# A nanobody against a VapC toxin, substitution by substitution

The starting design was a 117-residue nanobody modelled against a VapC family toxin from a type II toxin-antitoxin system of the DPANN group. All structures and binding effects described here are computational predictions, not measurements.

Target sequence: MSVNKIVIDTDIFIDYLRGWPNAKSFFEKIESTHIFFSAVTEAEILSGKECSKPERIKGAFEILSRGTKIPVDNRIAKFSGYLRRTYDVEVVSDAIIAATALVMKAKLITRNLKDFKKIKEISVEAPY

Starting nanobody: QVQLQESGGGLVQPGGSLRLSCAASGSISSRYSMGWYRQAPGKQREPVAISYYDGTINYAEPVKGRFTISRDNAQNKVYLQMNSLKPEDTAVYYCWLLDYRTRSDSWGQGTQVTVSS

Predicted complex (target, then binder):
């Protein structure tokens, strides 16, 4: 039986927080899977203007509490730089999220396949 | 800052049709998804249809087969063709955009759709 580790990109959490049923179904389907996310994903979610409302912040922390937040440590920072220059990753946060998946030996779950599939060293999948 | 402007709402009889449009302007990357949400009186805002950055399209179950989302990437516009409208489709319809470069979303101010005899 293989261990199924996943890193969830920011866009999937946003779909969930905005009430998209496919995202809700996805999180229900993977309840036995250990979920990881980058600290940069938390920053991106909390920077949304919806989070000026207390109930929206509470909802964000509730879904994030189901997973393990991975800090952008020295190893992830180094891999982020490597991935960015090797694959011409335009956005630093994309490189950090991809490096997190690489270091965790996890599949990256995202709707943004166009930008992540070029990174050969990671496995990328859209959940719906 | 992204600005979203909806148009095309109005009053229509059951079984009728409306076409909503939304234009996005401001600081928009080339990497975004657009879609429609709606909020009926006394209810929470709910998704209707999303046109994802990769061209994939998803609909909420109540509107499948009746609503069609389409997109003009050159003009940064999204459309919602609403056919076979029912009274339960009455809501304020909001345009929504998720920008993958900034990882942030934006909302329009909404357009009222009323389906009534």
């Amino acid at each position: 039986m293989s261990v199924n580790k996943i890193v969830i990109d920011t866009d999937i959490f946003i779909d969930y927080l905005r009430g998209w049923p496919n995202a809700k179904s996805f999180f229900e389907k993977i309840e036995s899977t250990h979920i990881f996310f980058s600290a940069v994903t938390e920053a991106e979610i909390l920077s949304g203007k919806e989070c000026s409302k207390p109930e929206r912040i509470k909802g964000a922390f509730e879904i994030l509490s189901r997973g393990t937040k991975i800090p952008v440590d020295n190893r992830i920072a180094k891999f982020s730089g490597y991935l960015r220059r090797t694959y011409d990753v335009e956005v630093v946060s994309d490189a950090i999220i991809a490096a997190t998946a690489l270091v965790m030996k996890a599949k990256l779950i995202t709707r943004n396949l166009k930008d992540f599939k070029k990174i050969k060293e990671i496995s990328v999948e859209a959940p719906y | 800052q992204v600005q979203l402007q909806e148009s095309g709402g109005g009053l229509v009889q059951p079984g009728g049709s409306l076409r909503l449009s939304c234009a996005a302007s401001g600081s928009i990357s080339s990497r975004y998804s657009m879609g429609w949400y709606r909020q009926a009186p006394g209810k929470q805002r709910e998704p209707v249809a999303i046109s994802y950055y990769d061209g994939t399209i998803n609909y909420a179950e109540p509107v499948k087969g009746r609503f069609t989302i389409s997109r003009d990437n050159a003009q940064n516009k999204v459309y919602l063709q609403m056919n076979s409208l029912k009274p339960e489709d009455t809501a304020v319809y909001y345009c929504w955009l998720l920008d993958y470069r900034t990882r942030s979303d934006s909302w329009g101010q909404g357009t009222q759709v009323t389906v009534s005899s």

Numbering runs sequentially along each chain, without an antibody scheme. The binder's CDR2 lay across the target's D15, W20 and R111. CDR3 reached into an acidic patch, where R103 formed salt bridges with the target's D9, E44 and D94. CDR1 contributed R31, and the framework touched the target's R18 to P21 stretch and E50.

Each trial modified the reference, meaning the best design up to that point, and was compared with it. All substitutions were in the binder.

## CDR2 along the target's W20 and R111

Trial 1 was T56S, at a CDR2 threonine that lay against the target's R111 and hydrogen-bonded to it. Predicted binding stayed about level, and the reference was unchanged. Serine kept the hydrogen bond without the packing, suggesting that the methyl group added little here.

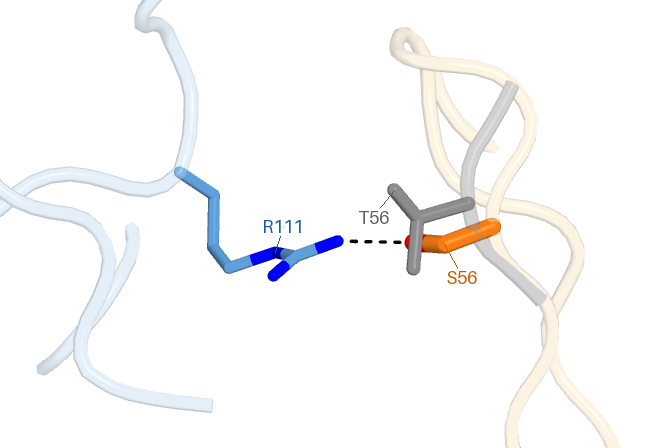
T56S beside the target's R111, with the old side chain gray, the new one orange and target residues blue. Each close-up shows one of several predicted models, with close polar atoms joined by dashes; the discussion ignores those that don't recur across predictions.

Trial 2 combined Y52L, T56R and D105V. Y52 had hydrogen-bonded to the target's D15 and W20, Y52 and T56 had both touched its R111, and D105 in CDR3 had paired with its R18. Predicted binding was far worse than the reference's, and the model could not place the variant reliably. Lost polar contacts or a new positive charge beside R111 could have been responsible, but the three effects were inseparable.

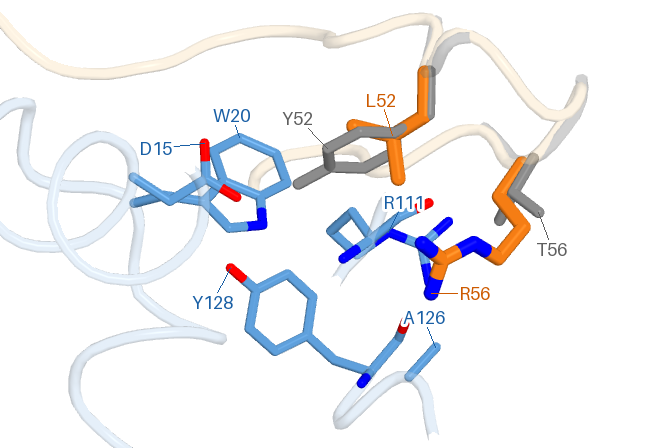
Y52L and T56R laid onto the earlier design's pose, with the target's D15, W20 and R111.

Trial 3 made Y52Q, N58Y and Y59F in CDR2. Y52 had linked the target's D15, W20 and R111, while N58 rested on W20 and Y59 only grazed it. The calculations indicated that this set strongly disfavored complex formation, and it was dropped. No dependable pose emerged. Glutamine may have been too short to replace tyrosine, or a ring at 58 too bulky.

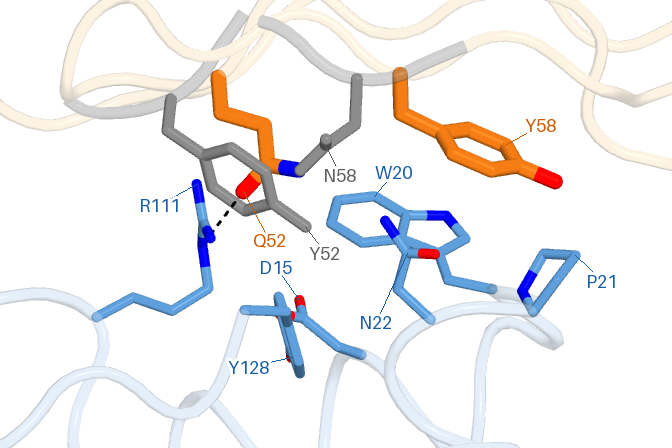
Y52Q and N58Y with the target's D15, W20, N22 and R111.

Trial 4 tested N58T alone, at the asparagine resting on the target's W20. Its predicted binding was judged about equivalent, so the reference stood. Threonine also lay against W20, although the binder's L98 lost touch with the target's I14. The amide at 58 appeared dispensable.

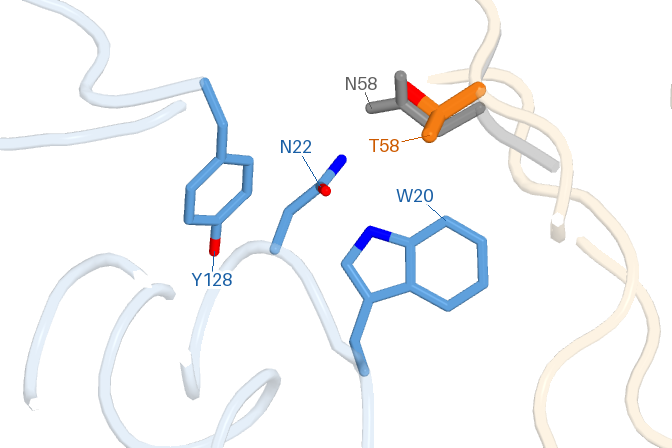
N58T near the target's W20, N22 and Y128.

Trial 5 was D54I, at the CDR2 aspartate that formed a salt bridge with the target's R111. Predicted binding dropped steeply, leaving no trustworthy pose, and D54 stayed. Isoleucine cannot pair with arginine, and it may also have suited the loop's shape less well than aspartate.

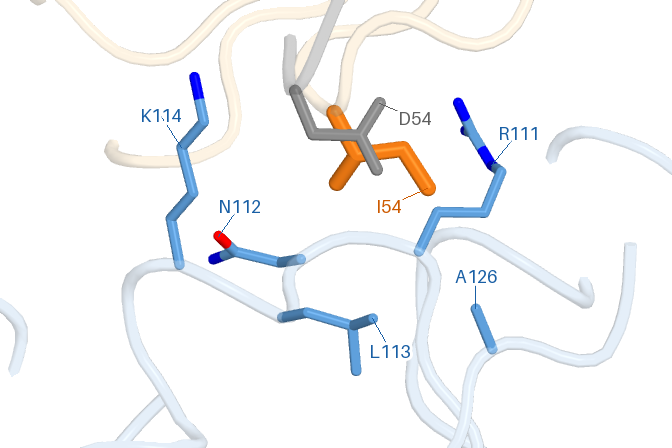
D54I beside the target's R111, N112 and K114.

## Contacts with the target's aspartates and W20

Trial 6 combined R31K, N58W and Y100L across the three CDRs. R31 had formed salt bridges with the target's D94 and D115, N58 had touched its W20, and Y100 its D11. Binding was predicted to be far worse than the reference's, and the set was discarded. The variant's placement was too uncertain to read contacts from, though it was the second such result with a large ring at 58.

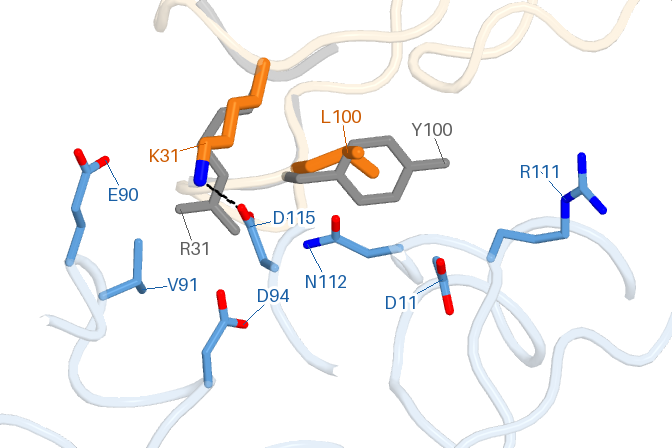
R31K and Y100L with the target's D11, D94, N112 and D115.

Trial 7 was Y52F, at the tyrosine whose hydroxyl hydrogen-bonded to the target's D15 and W20. The calculations indicated that it disfavored complex formation, and it was not kept. Phenylalanine still lay against R111, but both hydrogen bonds vanished, as did the neighboring Y53's hold on the target's N112 and its backbone bond to K114. The ring alone was apparently insufficient, and a polar tip reaching D15 seemed to matter.

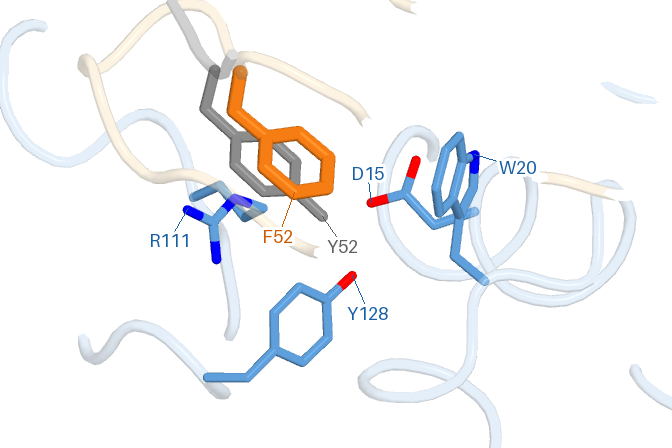
Y52F among the target's D15, W20, R111 and Y128.

Trial 8 was R31S, at the CDR1 arginine paired with the target's D94 and D115. Its predicted binding was judged about equivalent, and the reference remained. Serine only skimmed the target's N112, K114 and D115, while the binder's Y37 and N58 picked up contacts with W20 and N22. Either these compensated, or the salt bridges had been worth less than they looked.

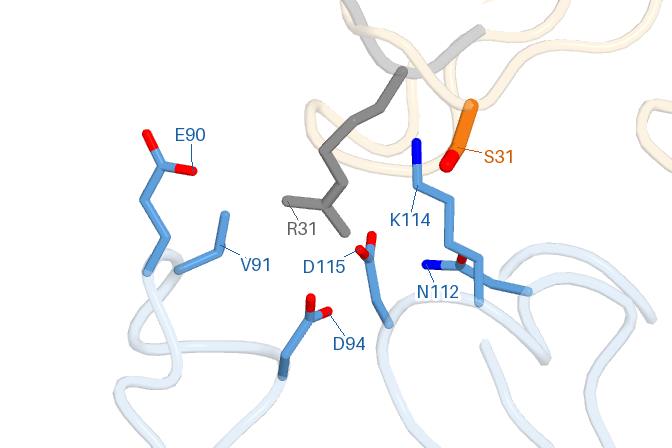
R31S near the target's D94, N112, K114 and D115.

Trial 9 combined Y52R, N58D and S104R. Y52 had hydrogen-bonded to the target's D15 and W20, N58 had rested on W20, and S104 in CDR3 had had no consistent partner. Predicted binding rose, and this variant became the reference. R52 formed a salt bridge with D15, D58 stayed on W20, and the binder's Y100 gained a hydrogen bond to the target's N112. R52 and R104 also came near the target's positive R111 and K49, respectively. The D15 pairing may have outweighed that repulsion, but no substitution could be credited individually.

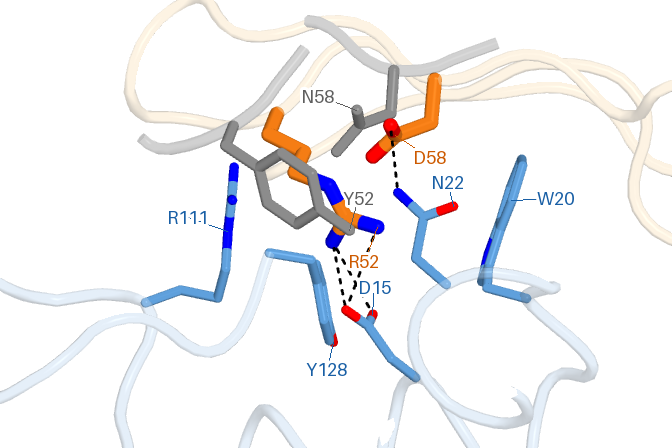
Y52R and N58D with the target's D15, W20 and R111.

## CDR3 at the target's E90

Trial 10 was R101I, at an arginine that in this reference lay against the target's E90 and formed a salt bridge with it. Predicted binding was worse than the reference's, so R101 stayed. Isoleucine made only glancing contact with the target's V91. The likely cost was the lost charge pair, which a shorter, nonpolar side chain could not replace.

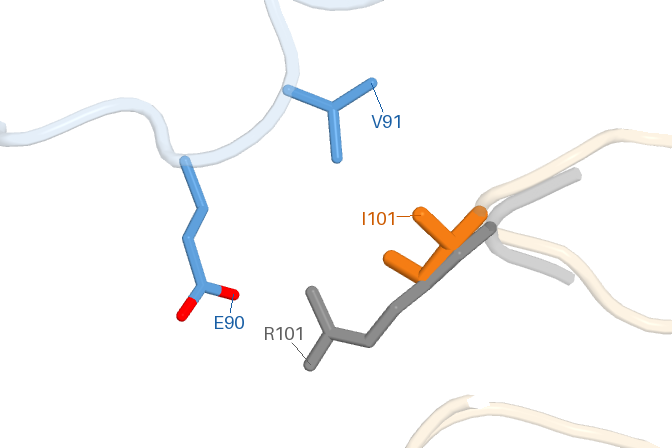
R101I beside the target's E90 and V91.

## The CDR2 strands and turn

Trial 11 paired I50A with D58R, at two residues resting on the target's W20. The calculations indicated a roughly neutral effect on complex formation, and the reference stood. Both new side chains still touched W20. R58 took over the salt bridge with the target's D15, while the binder's R52 turned to the target's N112. D15 thus kept a positive partner, which may explain the level result.

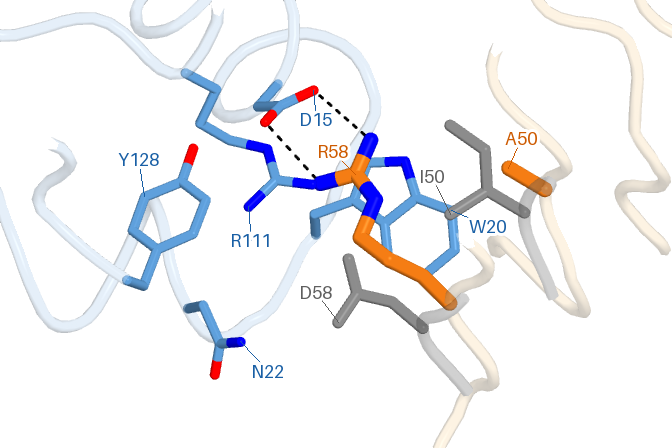
D58R and I50A with the target's D15, W20 and R111.

Trial 12 was D58Y, at the same aspartate on the target's W20. Its predicted binding was judged far worse, and D58 stayed. Tyrosine still touched W20, but the binder's R101 lost its salt bridge with the target's E90, while R52 gained one with D11. Lost charge alone was an unlikely cause, since asparagine, threonine and arginine had all been tolerated here. A rigid, bulky ring may have disturbed the binder's seating.

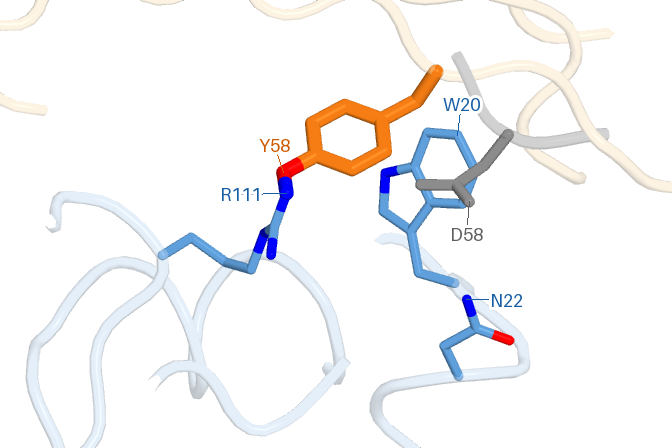
D58Y near the target's W20, N22 and R111.

Trial 13 combined Y53G and D54V in the CDR2 turn, where the old residues now only brushed the target's N112 and R111, respectively. Predicted binding dropped, and the pair was discarded. Glycine found no lasting contact and valine touched the target only lightly. Elsewhere, the binder's R31 and Y100 lost their bonds to the target's D115 and N112. The turn may have helped position other loops, though either substitution could have been responsible.

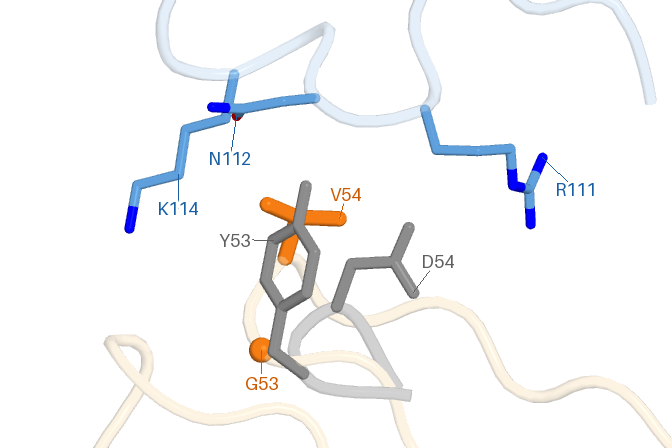
D54V and Y53G beside the target's R111, N112 and K114.

Trial 14 applied T56S to the current reference, in which T56 hydrogen-bonded to the target's R111. Predicted binding was better, and the variant became the reference. Serine made only faint contact with R111, while the framework's W107 settled against the target's E50. These contacts did not clearly explain the gain. Since the same substitution had been neutral in trial 1, its effect may have depended on the surrounding residues.

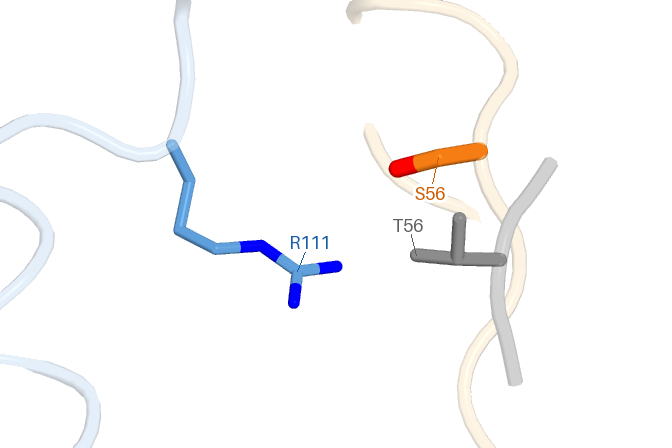
T56S next to the target's R111.

## CDR3 and CDR2 around the target's D11, D15 and W20

Trial 15 was L98F, at a CDR3 leucine lying against the target's I14. The calculations indicated that it favored complex formation, and it was carried forward. Phenylalanine rested on the target's D11, and the binder's Y100 gained packing and a hydrogen bond there too. The salt bridge to the target's R111 passed from D58 to D54. The larger ring probably filled the space better and may have helped seat Y100.

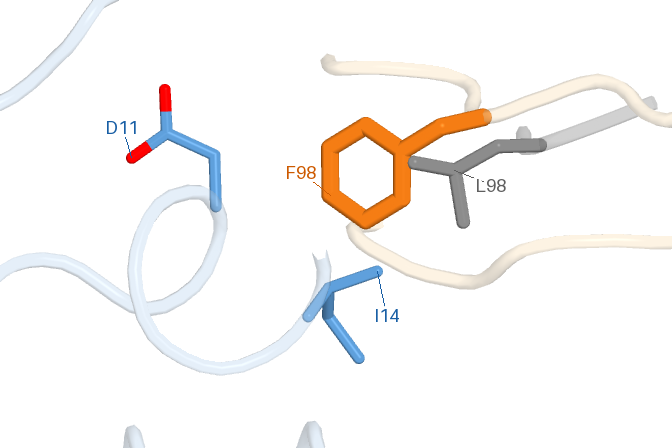
L98F beside the target's D11 and I14.

Trial 16 combined Y59R in CDR2 with T102V in CDR3. Y59 had only grazed the target's W20, and T102 had had no consistent contact. Predicted binding was judged better, and the variant became the reference. Neither new side chain engaged the target more than before. However, the binder's D58 regained its salt bridge with the target's R111, R52 lay against that same arginine, and R104 met the target's G48. The benefit was presumably indirect and could not be assigned to either substitution.

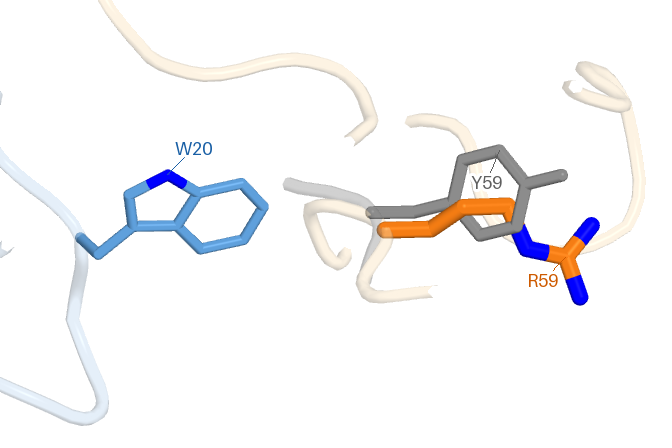
Y59R near the target's W20.

Trial 17 was R52E, at the arginine that paired with the target's D15 while lying against its positive R111. Predicted binding dropped steeply, and R52 stayed. Glutamate formed salt bridges with the target's R18 and R111, but the pose shifted. The binder's R31 lost its links to E90 and D115, and Y37 came off R18. Repulsion from D15 probably displaced the binder, at a cost the new pairs did not cover.

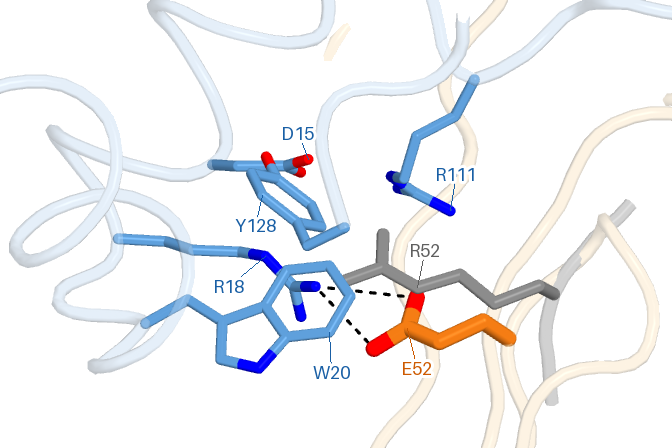
R52E among the target's D15, R18, W20 and R111.

## What this target wants from a binder

The best design was the trial 16 variant, carrying Y52R, T56S, N58D, Y59R, L98F, T102V and S104R. It was predicted to bind far better than the start, with a confidently modelled interface.

Best design: QVQLQESGGGLVQPGGSLRLSCAASGSISSRYSMGWYRQAPGKQREPVAISRYDGSIDRAEPVKGRFTISRDNAQNKVYLQMNSLKPEDTAVYYCWLFDYRVRRDSWGQGTQVTVSS

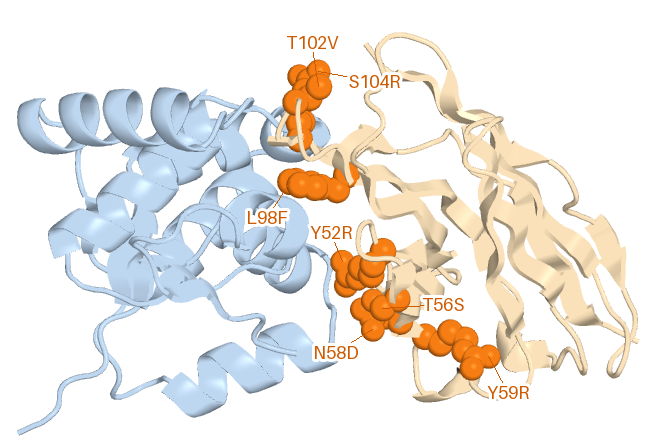
The whole final complex, with the target pale blue, the binder pale orange and side chains that differ from the start as orange spheres.

The predictions favored a long hydrogen-bond donor at binder position 52, reaching the target's D15, with arginine in the best design. Around the target's R111 they favored small polar or acidic residues: D54, S56 and D58. In CDR3 they favored phenylalanine at 98, beside Y100 and over the target's D11 and I14, and arginine at 101 for its E90.

The binder's R103 in the acidic patch, D105 on the target's R18 and the framework contacts were present in both the starting and best designs, but none was tested alone. Position 31 tolerated serine in the starting design despite losing its salt bridges.

The predictions argued against an acid or a plain nonpolar side chain at 52, branched hydrophobic residues at 54 or 101, and large aromatic rings at 58. They favored preserving the overall seating above adding a local salt bridge that shifted it.